Engineer: The target is a bacterial mRNA interferase: MVISQGEVWWADIPPPAGSEAGFRRPVVVVQGDALNRSRIATVVCVPLTGNLKWADAPGNVLLGARSTKLSKDSVANVSQIVALDKSFLTERVAKLSPSKVELVLSGIDVVLGR

The starting nanobody, numbered sequentially rather than by an antibody scheme, is: QVQLVESGGGLVQAGGSLRLSCAASGFTFSKSLMAWFRRAPGKEREFVAAIRVRDGRTFYTDSVKGRFTISRDHAKNTVSLQMNSLRPEDTAVYYCATTNESDLKDYWGQGTRVTVSA

Predicted structure:
Amino acid sequence: MVISQGEVWWADIPPPAGSEAGFRRPVVVVQGDALNRSRIATVVCVPLTGNLKWADAPGNVLLGARSTKLSKDSVANVSQIVALDKSFLTERVAKLSPSKVELVLSGIDVVLGR
Amino acid sequence: QVQLVESGGGLVQAGGSLRLSCAASGFTFSKSLMAWFRRAPGKEREFVAAIRVRDGRTFYTDSVKGRFTISRDHAKNTVSLQMNSLRPEDTAVYYCATTNESDLKDYWGQGTRVTVSA
């Protein structure tokens, strides 16, 4: 299975403790391609949500349905960045443009305080 | 319209068993990841179990492994939670939950109460 940075995938994410999102939902692969081509078993992703009020959170990125090839607009919720087993990625949907990938990566920088 | 309706809660003695059911409608059940969560009085909601409906892969929180079994029925669009060897700490309201692929939002049932007496 080949996974590249900027790809949008459906993922089966076991819910974490508490009430946070962890169901089946789309994610954006943010892991660099050098690691994606390696034997590492995990991939770093940012989950997408259809709850558009989260677009106002620091670093979050509104992604249009045309960019993601999903049925509705969604928000890349960068504070929920997560490493997933590659086997949790089940269906490739799209690849974001380089400019959209840069927006998501810049949003992660906000979360990291850079 | 997404609907999740839980049933099967009740009062049971420690060591007993109970089977919860979740009837699902208004979304593509066969592609879903269906989950059970629970909330004990005064505590945060916590994950219990999940099932990937397409192939039956299951996930459990550590405290219920070996005691609880999640299953699905494609024909009835239902998910069940068989709870065996119940303990008083399993007392909670149990919720069925999923994400709707069409709108990318999370949905929760109203919950069913389980009380385990000593």

Analyst: All structures and binding effects here are computed, and only experiments could confirm them.

Engineer: What does L33I, in the binder's CDR1, do?

Analyst: It is predicted to strengthen binding, so this variant becomes the incumbent, the design that further replacements build on. Leucine touches target D12, F23 and R24, while isoleucine keeps only D12 and F23. Its branching near the backbone may fit better, but the contacts alone don't explain the gain.

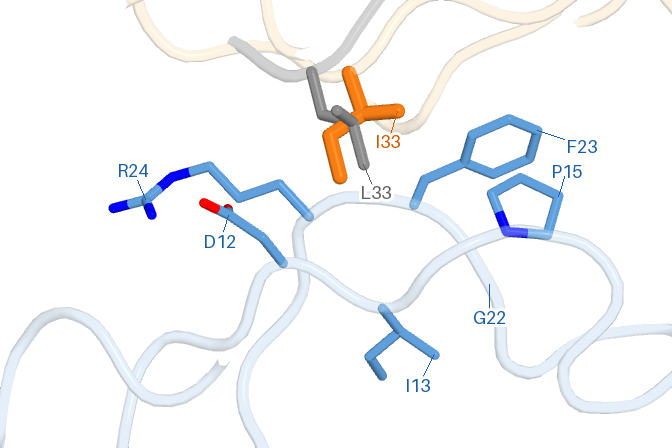
L33I near target D12, F23 and R24, with the old side chain gray, the new one orange and target residues blue. Each close-up shows one of several predicted models, with close polar atoms joined by dashes; only those that persist from model to model count as bonds in the text.

Engineer: How about R52P in CDR2?

Analyst: The calculation strongly disfavors it. Arginine lies against target D12 and forms a salt bridge with it, whereas the proline variant has no reliably modelled complex. Proline removes the charge and constrains the backbone, and either could be responsible.

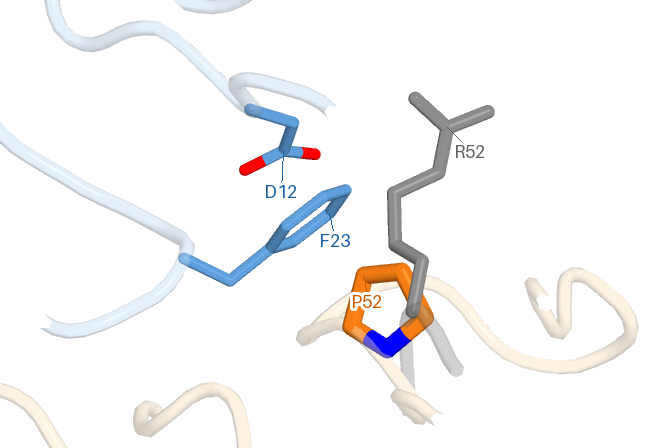
R52P beside target D12 and F23.

Engineer: And R52K/T99Y/K105S, spanning CDR2 and CDR3?

Analyst: That variant is predicted to bind far worse. In the incumbent, R52 pairs with target D12, T99 touches target F23 and hydrogen-bonds to target R25, and K105 rests against target G50. The variant's placement is uncertain. Lysine keeps the charge with less reach, tyrosine adds bulk and serine removes it, but their effects can't be separated.

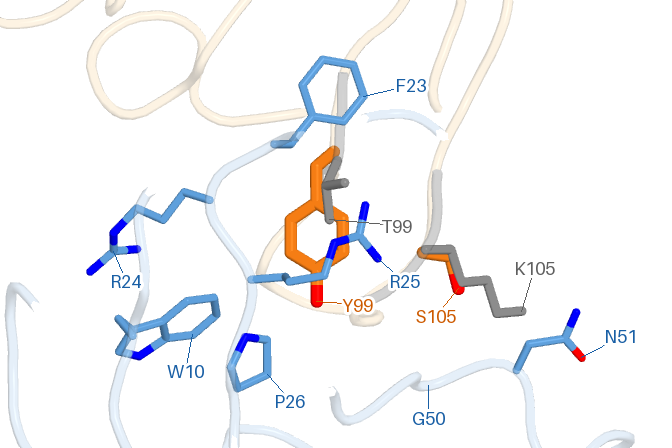
T99Y and K105S with target F23, R24, R25 and G50.

Engineer: What if CDR1 takes an aromatic ring, with I33F?

Analyst: The predicted effect is negative, so isoleucine stays. Phenylalanine keeps the contacts with target D12 and F23 and adds R24, but binder T99 loses its hydrogen bond to target R25. The larger ring may shift the neighboring interface.

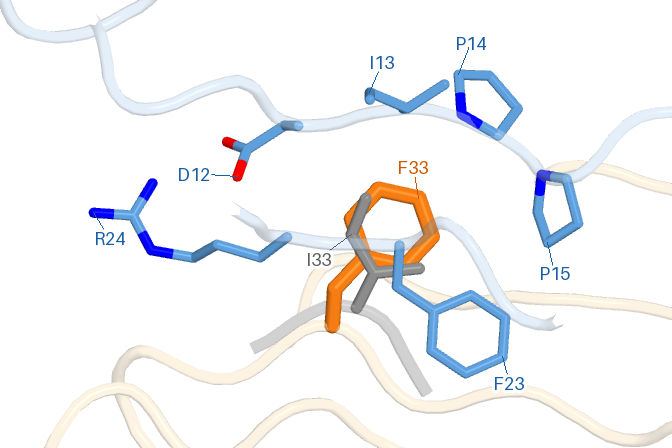
I33F among target D12, F23 and R24.

Engineer: How does K31F/A35V/L104D fare, across CDR1 and CDR3?

Analyst: It is predicted to weaken binding greatly, and no dependable bound arrangement emerges. In the incumbent, K31 only grazes target R24, A35 meets target F23, and L104 lies against target W10 and P26, with a backbone hydrogen bond to target G50. A carboxylate could be costly on that nonpolar patch, though the added bulk in CDR1 may also matter.

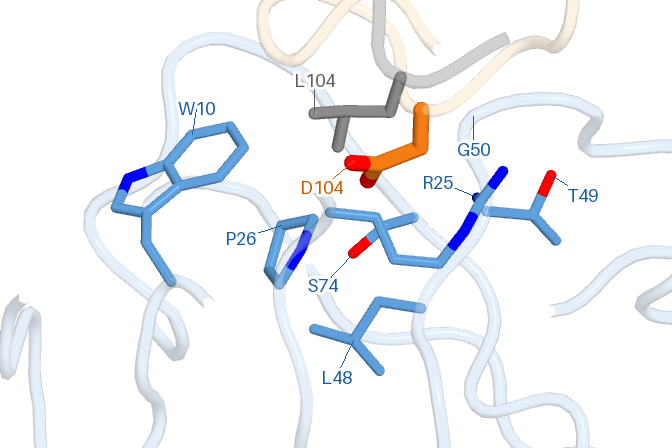
L104D, laid onto the earlier design's pose, near target W10, P26 and G50.

Engineer: What about T99D alone, in CDR3?

Analyst: Its predicted effect is strongly negative. Threonine touches target F23 and hydrogen-bonds to target R25, while aspartate leaves the binding geometry unresolved. An acid might seem suited to the nearby arginine, but burying a charge beside the phenylalanine ring may cost more than it returns.

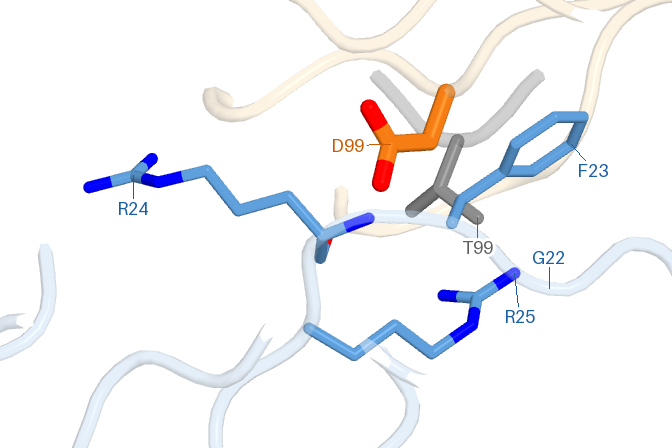
T99D beside target F23, R24 and R25.

Engineer: What happens with A50M in CDR2?

Analyst: The variant is predicted to bind much worse. Alanine just brushes target P15, and methionine instead meets target P14. That contact doesn't explain the loss, though a long side chain may be hard to accommodate against these rigid prolines.

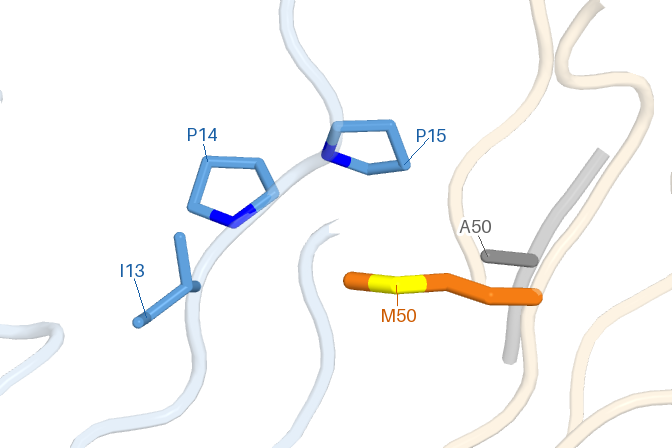
A50M next to target I13, P14 and P15.

Engineer: Back in CDR3, what does T99W do?

Analyst: It is heavily disfavored by the calculation. With no trustworthy model of the complex, I can't say what replaces threonine's contacts with target F23 and R25. The indole is plausibly too large, which would also fit the earlier variant containing T99Y.

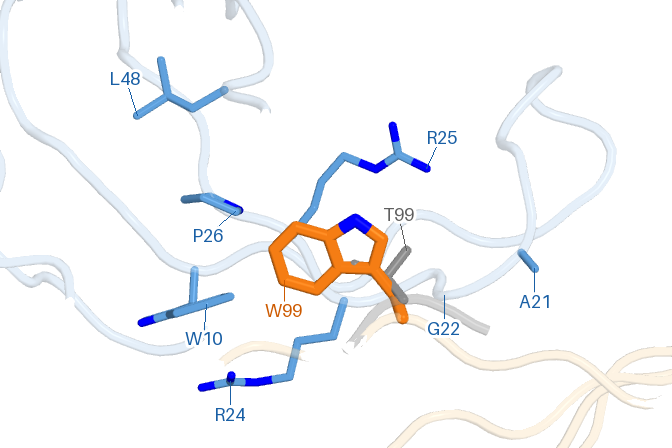
T99W with target W10, R24, R25 and P26.

Engineer: And D106N, further along CDR3?

Analyst: This is predicted to strengthen binding greatly, and it joins I33 in the incumbent. Aspartate touches target F23 and forms a salt bridge with target R25. Asparagine keeps the F23 contact, hydrogen-bonds to R25 and adds a hydrogen bond to the backbone of target S19. Binder L104 also gains a backbone hydrogen bond to target R25 and contact with target T49. An amide can both donate and accept hydrogen bonds and is easier to bury than a charge, which may outweigh the lost salt bridge.

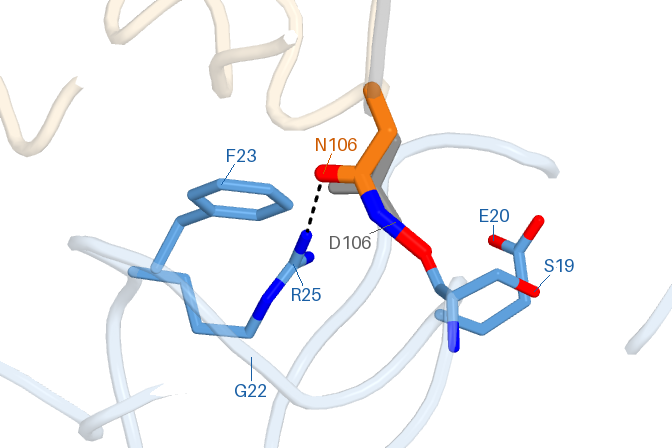
D106N among target S19, F23 and R25.

Engineer: What comes of R54E/T98Y/K105R, in CDR2 and CDR3?

Analyst: Predicted binding is far worse, and the variant can't be placed reliably. In the incumbent, R54 forms a salt bridge with target D12 while sitting near the like charge of target R24. Binder T98 skims target F23, and binder K105 touches target G50. Glutamate could relieve one repulsion yet create another with D12, but the other replacements may share the blame.

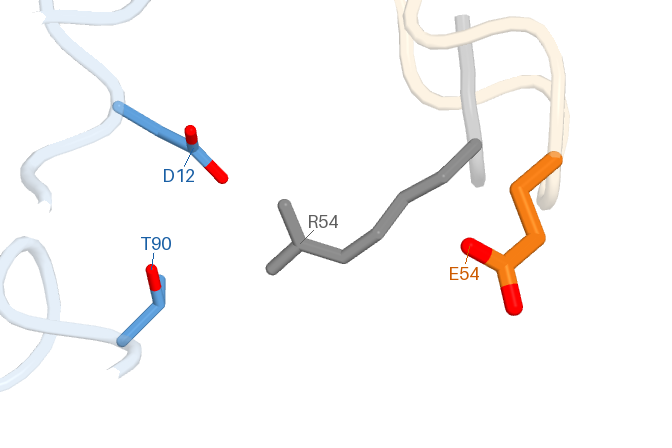
R54E near target D12 and T90.

Engineer: How does L104Y in CDR3 compare?

Analyst: The predicted effect is about neutral, so the incumbent keeps leucine. Tyrosine retains the contacts with target W10, P26 and T49 and the backbone hydrogen bonds to target R25 and G50. It also lies against target G50, L70, K72 and S74 and hydrogen-bonds to target S71 and the K72 backbone. Elsewhere, binder F37 gains contact with target P15, but binder R54 loses its salt bridge to target D12, and binder S102 its backbone hydrogen bond to target S71. The gains and losses may cancel.

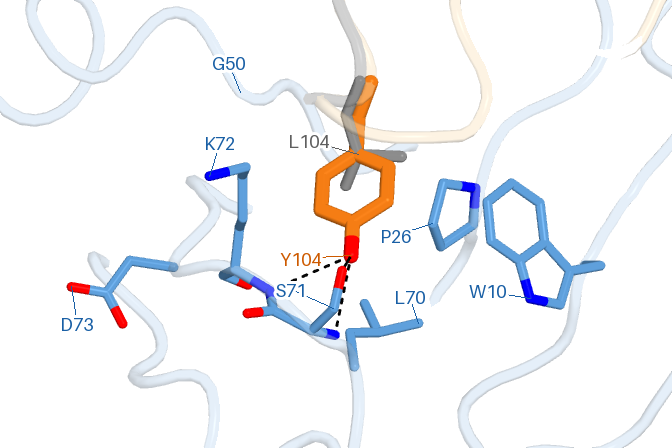
L104Y with target W10, P26, L70, S71 and K72.

Engineer: What if it comes as part of R57M/T99S/L104Y, across CDR2 and CDR3?

Analyst: The calculation favors that combination, and all three replacements enter the incumbent. Methionine touches target F88, as arginine does. Serine keeps threonine's contact with target F23 but hydrogen-bonds to the backbone of target R24 instead of to R25. Tyrosine makes the same broad contacts as it does alone, and binder S102 again loses its bond to target S71, but binder R54 now keeps its salt bridge. Since L104Y alone is neutral and the others aren't isolated, no single replacement earns the credit.

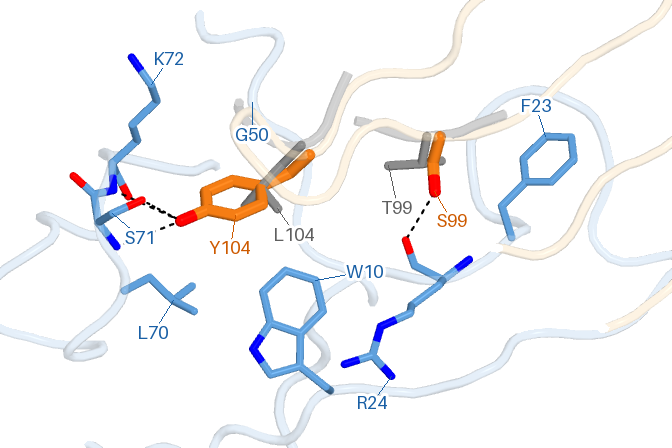
L104Y and T99S with target W10, F23, R24 and S71.

Engineer: What does E101G do in CDR3?

Analyst: It is predicted to weaken binding sharply. Glutamate rests against target W10 and forms a salt bridge with target R24, while glycine makes no lasting contact. Binder S99 gains contact with target G22 and a hydrogen bond to the target F23 backbone. However, binder M57 leaves target F88, and binder Y104 loses hydrogen bonds to the backbones of target G50 and S71. Glycine may loosen the loop as well as removing a charge pair.

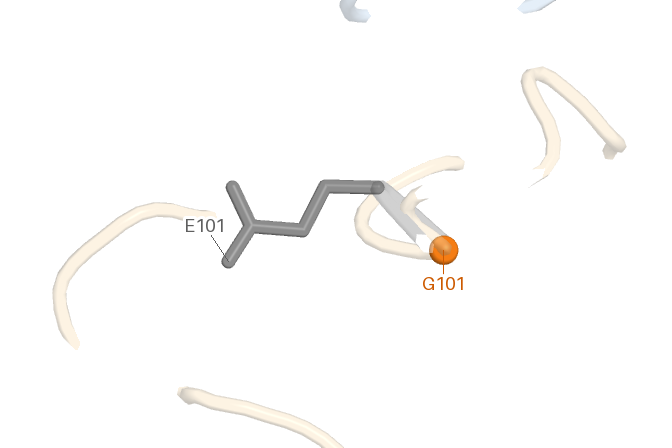
E101G, with the old binder laid onto the new pose.

Engineer: And F59T in CDR2?

Analyst: The predicted effect is negative. Phenylalanine covers target P14, whereas threonine has no consistent partner. Binder F37 picks up target P15, but binder M57 loses target F88. Aromatic rings often sit well against proline, and threonine is probably too short to substitute.

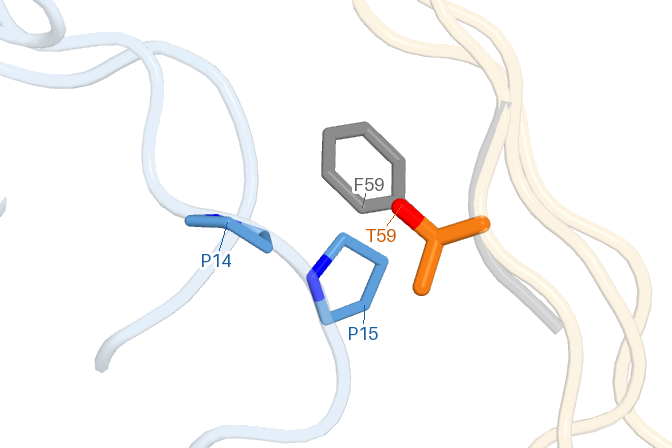
F59T beside target P14 and P15.

Engineer: What about R54T/T98W/Y104M, in CDR2 and CDR3?

Analyst: The calculation strongly disfavors it and yields no convincing complex. Threonine can't reproduce binder R54's salt bridge with target D12, tryptophan adds bulk where binder T98 hardly reaches target F23, and methionine lacks the hydroxyl that tyrosine offers target S71 and K72. Any of these could contribute.

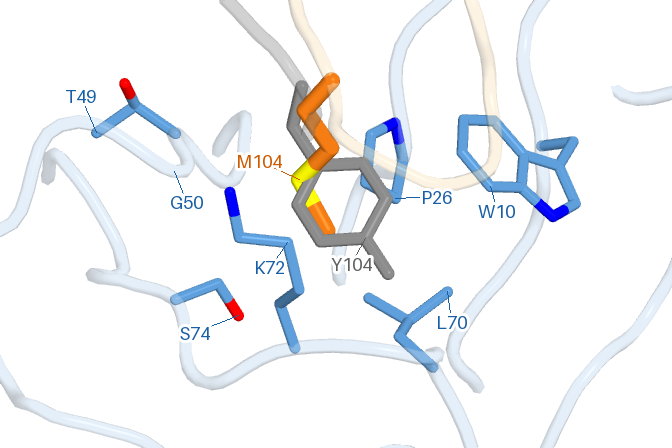
Y104M among target W10, P26, L70 and K72.

Engineer: How does Y104V fare on its own?

Analyst: It is predicted to bind far worse, with its position on the target left uncertain. Tyrosine stretches from target W10 and P26 to the target's L70–K72 loop. Losing the hydroxyl is unlikely to be the whole explanation, because leucine roughly matches tyrosine in an earlier incumbent. Valine may be too short, or its branching may disturb the backbone hydrogen bonds to target R25 and G50.

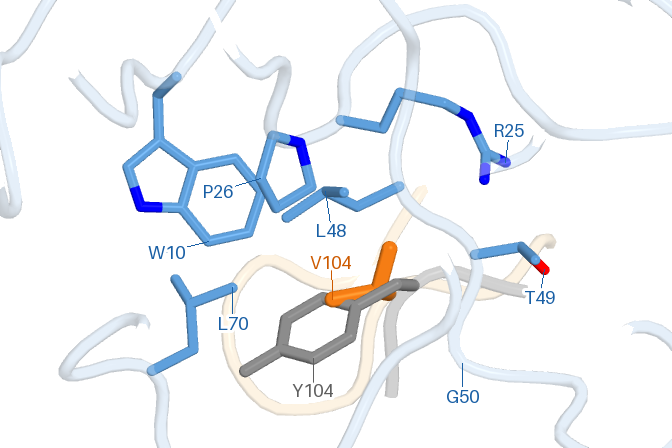
Y104V near target W10, R25, P26 and G50.

Engineer: Which design comes out best overall?

Analyst: The one carrying L33I/R57M/T99S/L104Y/D106N, which is predicted to bind far better than the start and has a confidently modelled interface: QVQLVESGGGLVQAGGSLRLSCAASGFTFSKSIMAWFRRAPGKEREFVAAIRVRDGMTFYTDSVKGRFTISRDHAKNTVSLQMNSLRPEDTAVYYCATSNESDYKNYWGQGTRVTVSA

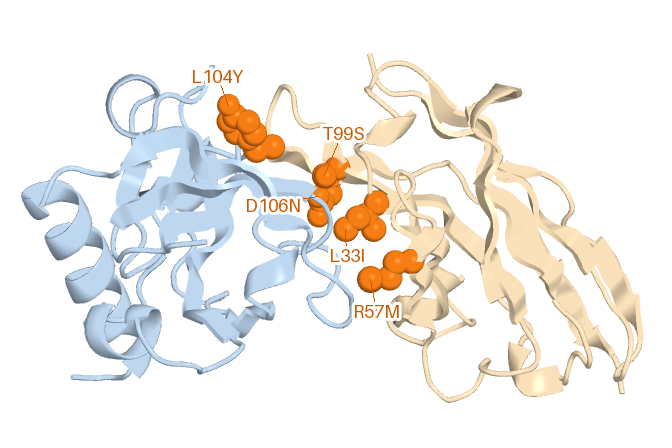
The whole final complex, with the target pale blue, the binder pale orange and side chains that differ from the start as orange spheres.

Engineer: What does this target want from a binder?

Analyst: The predictions favor compact, uncharged side chains around target F23, supplied by binder I33, A35, A97, S99 and N106. The clearest single gain is the amide at 106, which links target S19 and R25. They favor complementary charges nearby, with binder R52 and R54 facing target D12 and binder E101 facing target R24, though R54 is never changed alone.

At binder position 104, they favor leucine or tyrosine against target W10 and P26, with the backbone bonded to target R25 and G50. Binder F59 provides a useful ring against target P14, while binder F47 and a small A50 meet target P15, and binder M57 meets target F88.

The calculations disfavor a ring at binder position 33, methionine at 50, proline at 52, an acid or a large aromatic at 99, and trimming 59 to threonine, 101 to glycine or 104 to valine.